The binder covers a surface of strands flanked by helices on a bacterial protein containing a prokaryotic-type class I peptide chain release factor domain. All structures and binding outcomes here are computed predictions, with no laboratory measurement behind them.

Target sequence: MSDSPASALDPLALSDAALLAQCEVDTYRASGPGGQKRNKTESAVRLRHLPSGLSATATDSRSQHENRARALRRLRWEIAARRRRELTLEDYAPPEALRALLPGGAGVGRKSAEYAIAISHLLDLFVAEQCAVSATAQRLGISSGALSKLLLAEPWVARAVGELRAARGLRALR

Starting binder: EEEEEEEEEIMEEFLEGFSLPDRIAIMIEMIIATIRDYRENSGSESAARRARARRRLRRYRRLLRKLKRRLRAEEAAQ

Predicted starting complex, target first:
Amino acid sequence: MSDSPASALDPLALSDAALLAQCEVDTYRASGPGGQKRNKTESAVRLRHLPSGLSATATDSRSQHENRARALRRLRWEIAARRRRELTLEDYAPPEALRALLPGGAGVGRKSAEYAIAISHLLDLFVAEQCAVSATAQRLGISSGALSKLLLAEPWVARAVGELRAARGLRALR
Amino acid sequence: EEEEEEEEEIMEEFLEGFSLPDRIAIMIEMIIATIRDYRENSGSESAARRARARRRLRRYRRLLRKLKRRLRAEEAAQ
Repeated sequence: MSDSPASALDPLALSDAALLAQCEVDTYRASGPGGQKRNKTESAVRLRHLPSGLSATATDSRSQHENRARALRRLRWEIAARRRRELTLEDYAPPEALRALLPGGAGVGRKSAEYAIAISHLLDLFVAEQCAVSATAQRLGISSGALSKLLLAEPWVARAVGELRAARGLRALR
Repeated sequence: EEEEEEEEEIMEEFLEGFSLPDRIAIMIEMIIATIRDYRENSGSESAARRARARRRLRRYRRLLRKLKRRLRAEEAAQ
């Protein structure tokens, strides 16, 4: 039974520093294609989140700390997409983090840690509703069109949604 | 070899943007995680993996000592 809030803290709720501390970190500089170590203008960061086993990599910038930020963001995306928490639908109310993402909410920046948290909650509900768009939208009090836009807004979210629906024999959303 | 010094410099760059206390906390936890992962490997471990873990730990401990000295110096300057 994992009922200790502090020791069972949601990794998506951790600060960058705290999440990073849970990771095996590989950092290196590499040459561009066909290059040598002397030409160390390529940066790479790979994070393996030890509790979940999920990984993310960033090589987009020459800066290690920029790649750190990108790898952490991608890691949060992986956790949100892959980790599913069980929900009971009895007395369901969307957490504030998810409510902020819904129409009428305060808004959530798509690169923020809050976005991954919101999507994590959204996908948990989606799975609890058997990945049915209309049932999920009804539960959230929004139109099916509004929900579809949220599920397809970012490529990584759309991919996760597609995988979840395919596993249940459902057609892809468009 | 001197690749360890270079890898330490890369790690310092990696930590840019965090406060000094946060950098110290990160390094401590990364050391603990490395030791735990080394001990809990699934029963199979090559000499290369062991050597990489030892190099990683040397690098982390060296950097942690530097960060702790820097923190103490900053506190003394207050």

The strands present target residues 23–29, Val45 and Leu47, while the helices contribute Ala17, Leu20, Gln64, His65 and Arg68. Each trial modifies the baseline, the best design so far, and is compared with it.

## Trial 1: Glu13 and Ala33

Binder Glu13 forms a salt bridge with target Arg29 and rests against Gln64, while binder Ala33 grazes target Leu50. What does E13V/A33E do?

Prediction: The modelled interaction gets much weaker, with no reliable placement of the binder. Valine cannot keep the salt bridge, and glutamate brings charge near a leucine; either could be responsible.

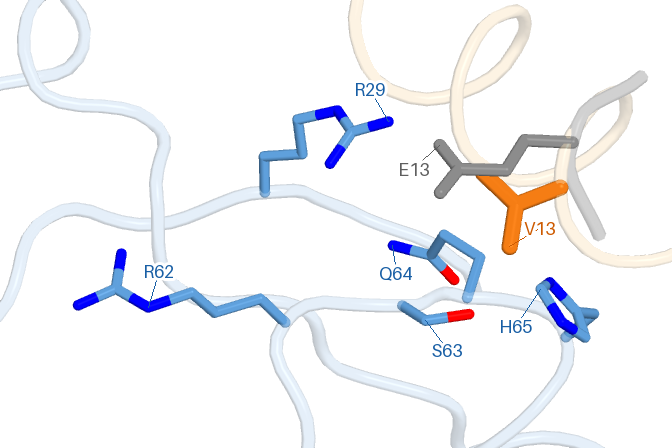
E13V overlaid on the baseline pose near target Arg29 and Gln64, with the old side chain gray, the new one orange and target residues blue. Dashes in these pictures mark polar contacts in a single prediction; the text counts only contacts that most of the models share.

## Trial 2: Phe14 and Ala33

Binder Phe14 nestles against target Leu20, Val25, Thr27, Val45 and Arg68, and its backbone hydrogen-bonds to Arg68. Binder Ala33 skims target Leu50. How does F14E/A33L fare?

Prediction: Binding is predicted to be greatly reduced, and the pose is uncertain. Putting charge in a largely nonpolar pocket is probably costly, though A33L may contribute.

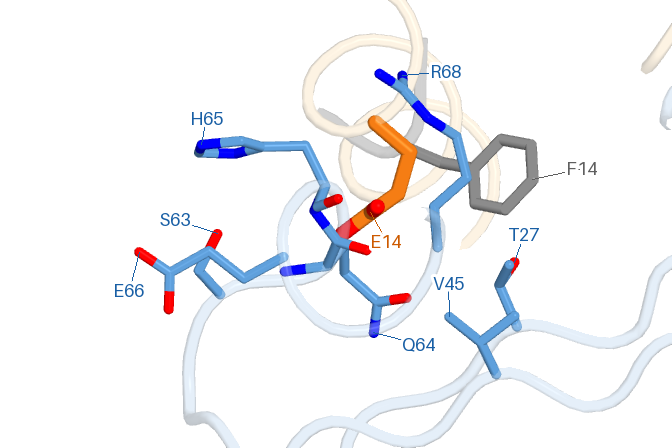
F14E overlaid on the baseline pose near target Thr27, Val45 and Arg68.

## Trial 3: Leu15

Binder Leu15, in the first helix, only brushes target Arg68. Does L15D matter?

Prediction: It is predicted to be very damaging, leaving no dependable pose. So slight a contact does not explain this; aspartate, a poor helix former, may disturb the binder's fold.

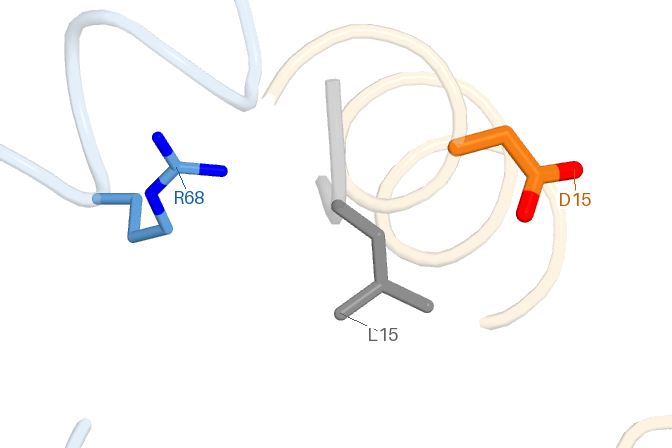
L15D overlaid on the baseline pose beside target Arg68.

## Trial 4: Glu6 and Phe14

Binder Glu6 forms a salt bridge with target Lys40, and binder Phe14 fills the pocket around target Val25 and Val45. What follows from E6N/F14D?

Prediction: The variant is predicted to bind far more weakly and has no settled position. Losing the ring again seems the likelier cause, but the salt bridge is removed too.

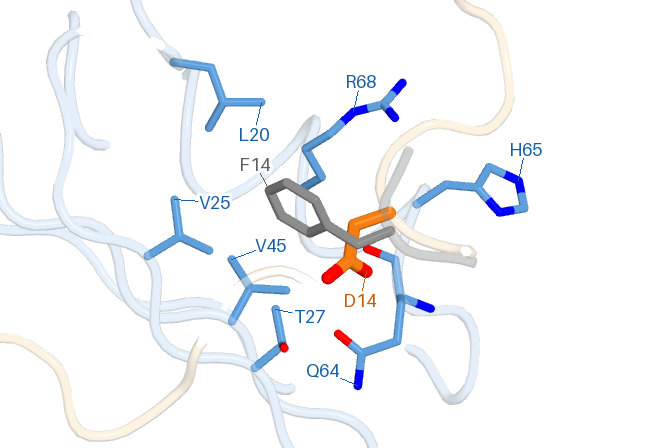
F14D overlaid on the baseline pose among target Leu20, Val25, Val45 and Arg68.

## Trial 5: Glu3 and Ile10

Binder Glu3 pairs with target Lys37, and binder Ile10 lies against target Thr27, Tyr28, Arg29 and Gln64. What about E3S/I10M?

Prediction: Predicted binding is improved, making this the new baseline. Ser3 has no lasting contact, Met10 keeps its strand partners but leaves Gln64, and binder Arg56 gains a hydrogen bond to the backbone of target Val25. Flexible methionine may fit the strand better, but this trial cannot separate the substitutions.

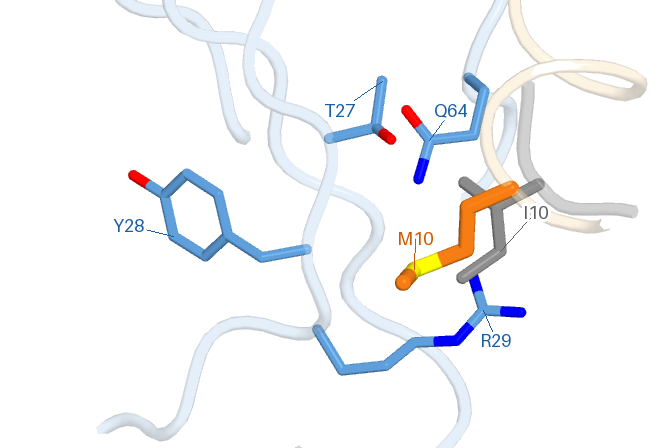
I10M beside target Thr27, Tyr28, Arg29 and Gln64.

## Trial 6: Asp37 and Tyr60

Binder Asp37 touches target Leu50 and sits near the like-charged Glu24. Binder Tyr60 lightly meets target Val25. What is the effect of D37S/Y60L?

Prediction: The modelled interaction gets far weaker, and no convincing pose emerges. Any relief of repulsion seems outweighed, perhaps by lost packing at either position.

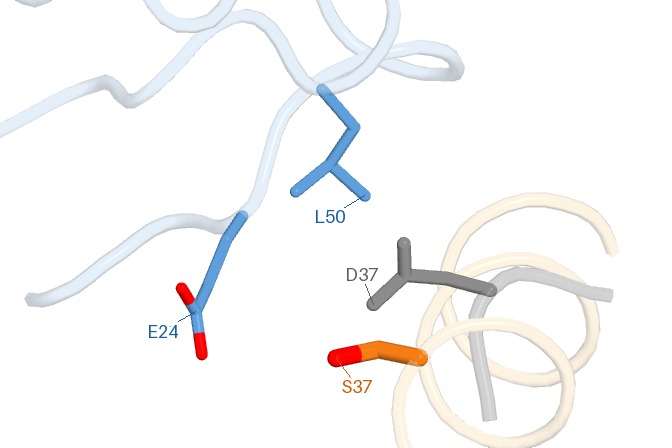
D37S near target Glu24 and Leu50.

## Trial 7: Glu7

Binder Glu7, in the first helix, just reaches target Thr27. Does E7Q change anything?

Prediction: It is predicted to be advantageous and joins the baseline. Gln7 touches Thr27 just as lightly, so contacts offer no explanation. Removing a charge from this very acidic stretch may steady the helix.

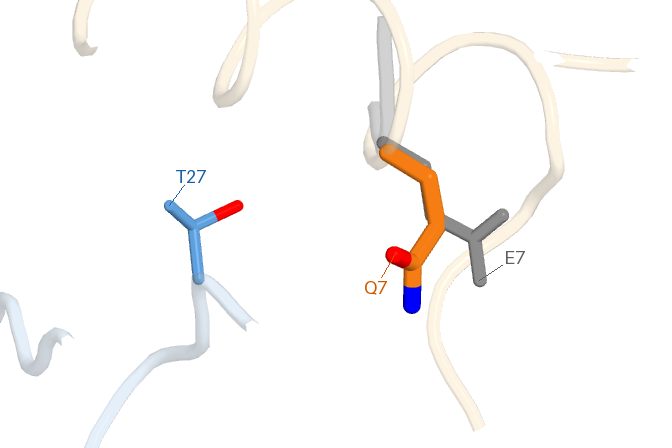
E7Q beside target Thr27.

## Trial 8: Met10

Binder Met10 lies along target Thr27, Tyr28 and Arg29. What happens when M10I restores the original residue?

Prediction: The variant is predicted to bind more weakly, even though Ile10 regains target Gln64 and binder Glu16 settles against target His65. This single substitution shows methionine is favored here, possibly because an unbranched chain adapts better to the strand.

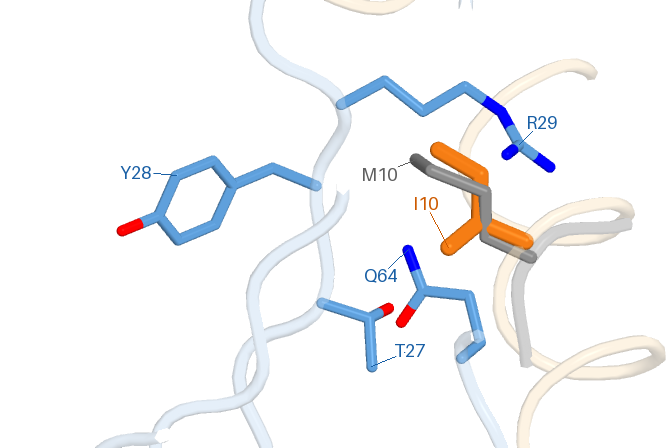
M10I beside target Thr27, Tyr28, Arg29 and Gln64.

## Trial 9: Phe14

Binder Phe14 now contacts target Leu47 as well as Leu20, Val25, Thr27, Val45 and Arg68. How does the uncharged substitution F14Q fare?

Prediction: Predicted binding is sharply reduced, with no trustworthy pose. Avoiding charge is not enough: the pocket appears to need the ring's nonpolar surface.

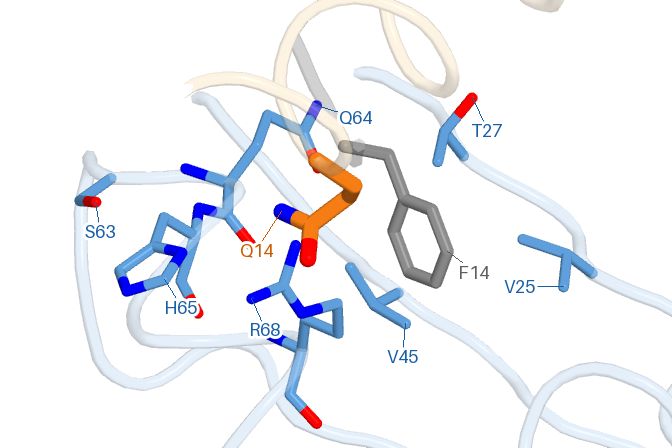
F14Q overlaid on the baseline pose near target Val25, Thr27, Val45 and Arg68.

## Trial 10: Phe14 and Phe18

Binder Phe14 occupies that pocket, and binder Phe18, in the following loop, covers target Ala17, Leu20 and Arg68. What does F14W/F18M do?

Prediction: The modelled interaction gets much weaker. The binder adopts a different pose, with Trp14 against target Ala18 and Gln22 and Met18 making no consistent contact. Tryptophan may be too bulky for the pocket, but either substitution could drive the move.

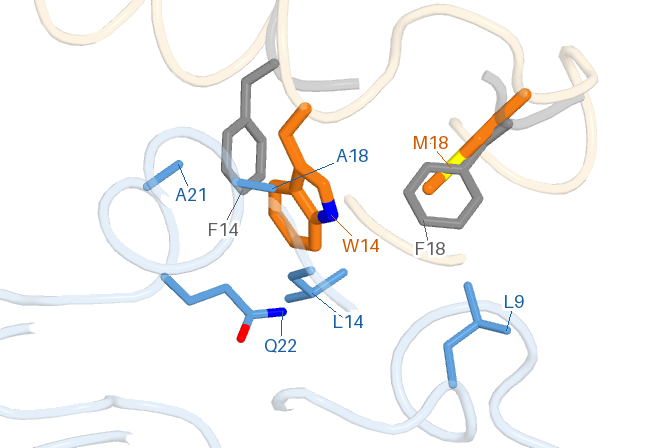
F14W/F18M, with the old binder overlaid on the new pose, near target Ala18, Ala21 and Gln22.

## Trial 11: Thr34

Binder Thr34, in the second helix, makes glancing contact with target Leu50. What comes of T34N?

Prediction: The variant is predicted to bind much more tightly and becomes the baseline. Asn34 hydrogen-bonds to the backbone of target Cys23, while binder Arg56 loses its bond to target Val25. Asparagine's amide probably has the reach and geometry to satisfy an exposed strand edge.

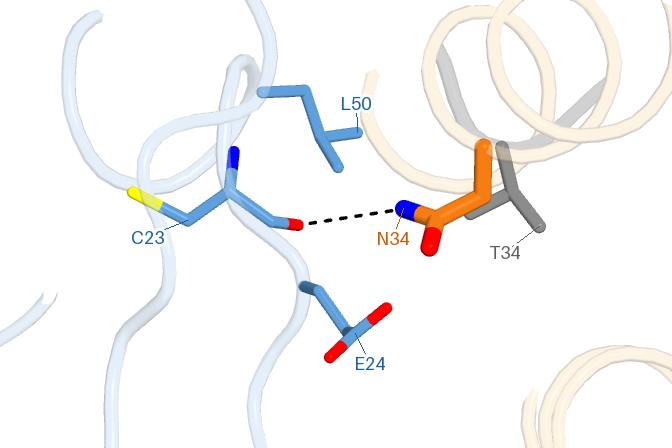
T34N near target Cys23, Glu24 and Leu50.

## Trial 12: Arg36

Binder Arg36, also in the second helix, has no persistent target contact. Does R36L make a difference?

Prediction: Predicted binding is essentially unchanged, so the baseline stays. Leu36 does not engage the target either, which likely explains the indifference.

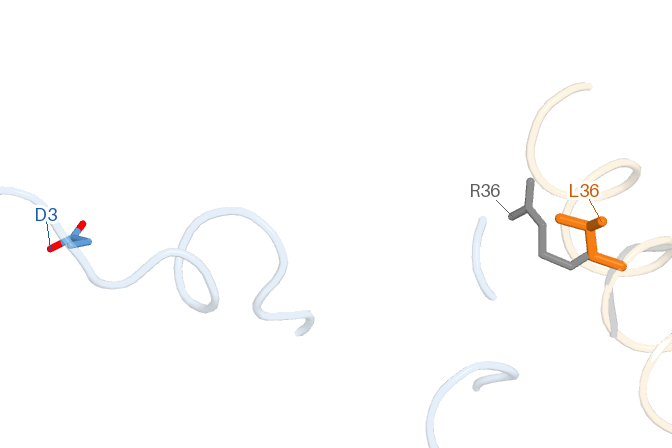
R36L with target Asp3.

## Trial 13: Arg36

Binder Arg36 still lacks a regular partner on the target. What about the beta-branched substitution R36I?

Prediction: It is predicted to be tolerated, without a gain, and is not kept. Ile36 also stays clear, suggesting this position lies outside the working interface.

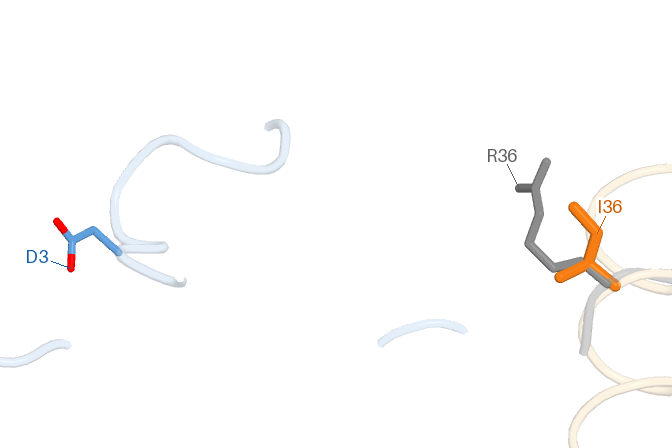
R36I with target Asp3.

## Trial 14: Glu16 and Asn34

The backbone of binder Glu16 hydrogen-bonds to target His65 and Arg68, and binder Asn34 bonds to the backbone of target Cys23. How does E16H/N34Y fare?

Prediction: The modelled interaction gets weaker. His16 keeps only the Arg68 bond, and Tyr34 merely skims target Glu24 and Leu50. Binder Phe14 and Arg56 gain hydrogen bonds to target Gln64 and Val25, respectively, and binder Asp37 escapes target Glu24's charge. Losing the Cys23 bond plausibly outweighs these changes, though E16H may share responsibility.

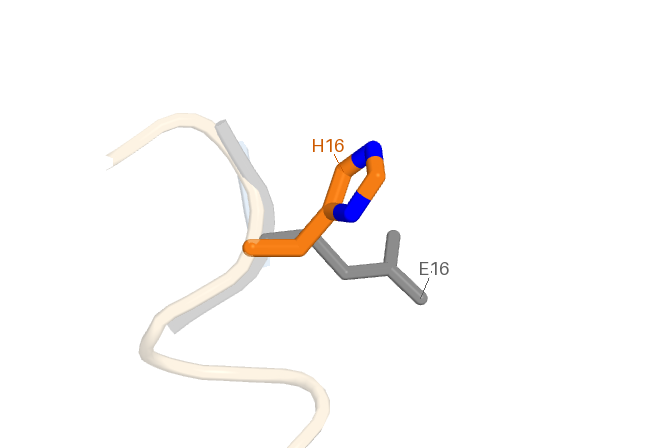
E16H, with no target residue close enough to be drawn.

## Trial 15: Met11

Binder Met11, in the first helix, leans on target Val25. What does M11F do?

Prediction: Predicted binding is about the same, and methionine stays. Phe11 also rests on Val25, so either nonpolar side chain seems adequate.

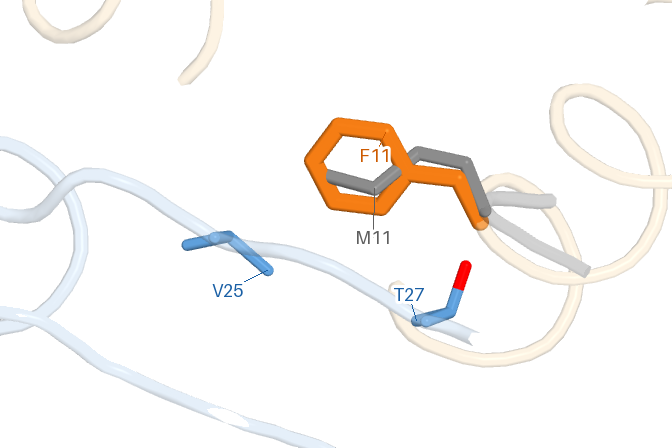
M11F near target Val25 and Thr27.

## Trial 16: Phe18

Binder Phe18 covers target Ala17, Leu20 and Arg68. What is the effect of adding a hydroxyl with F18Y?

Prediction: It is predicted to be tolerated, and the baseline is retained. Tyr18 keeps the same partners, suggesting that the ring does the work.

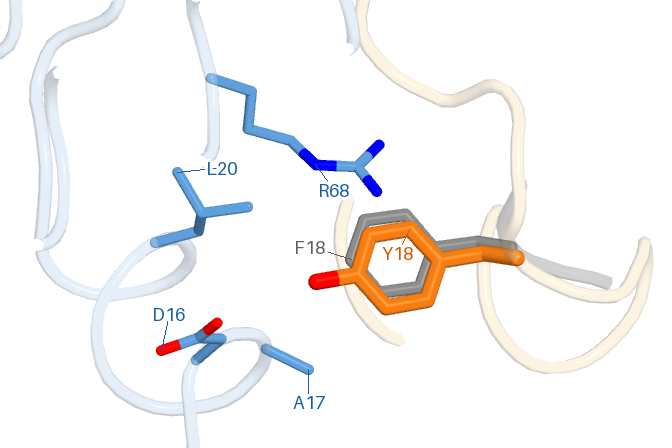
F18Y near target Ala17, Leu20 and Arg68.

## Trial 17: Phe18

Binder Phe18 again starts against target Ala17, Leu20 and Arg68. How does F18M fare alone?

Prediction: The variant is predicted to bind far more weakly, with no credible pose. Methionine is nonpolar but lacks the flat ring that probably suits leucine and arginine. This loss alone could account for trial 10, leaving tryptophan's own effect unresolved.

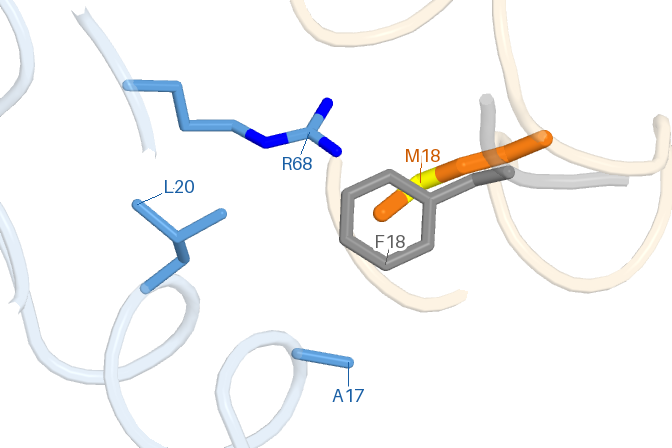
F18M overlaid on the baseline pose near target Ala17, Leu20 and Arg68.

## The resulting design

The best design, from trial 11, carries E3S/E7Q/I10M/T34N. It is predicted to bind much more tightly than the starting binder, with a confidently modelled interface.

Final binder: EESEEEQEEMMEEFLEGFSLPDRIAIMIEMIIANIRDYRENSGSESAARRARARRRLRRYRRLLRKLKRRLRAEEAAQ

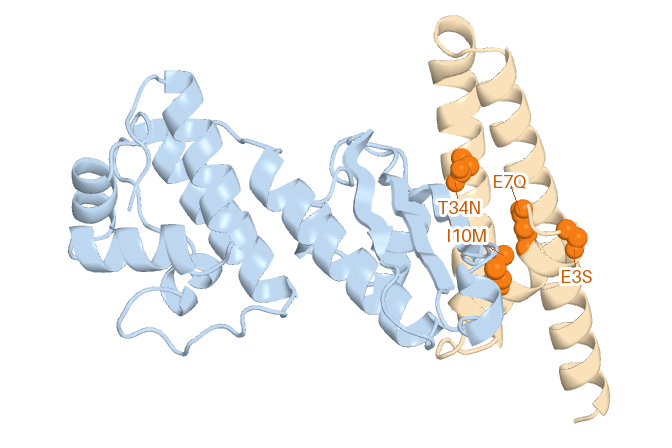
The final complex, with the target pale blue, the binder pale orange and side chains that differ from the start as orange spheres.

## What this target wants

The predictions favor an aromatic core: binder Phe14 in the pocket around target Leu20, Val25 and Val45, and phenylalanine or tyrosine at binder position 18 over target Ala17, Leu20 and Arg68. Along the strand, they favor binder Met10 over isoleucine, accept methionine or phenylalanine at 11, and reward Asn34, which bonds to the backbone of target Cys23. Glutamine is preferred to glutamate at binder position 7, while 36 is permissive.

Around this core, binder Glu13 pairs with target Arg29, binder Arg56 with target Glu24 and Asp26, and binder Asp37 with target Arg48, while binder Tyr60 bonds to the backbone of target Val25. None of these binder residues is tested alone, so keeping them is simply prudent. The predictions argue against polar or charged side chains at binder position 14, aspartate at 15 and methionine at 18.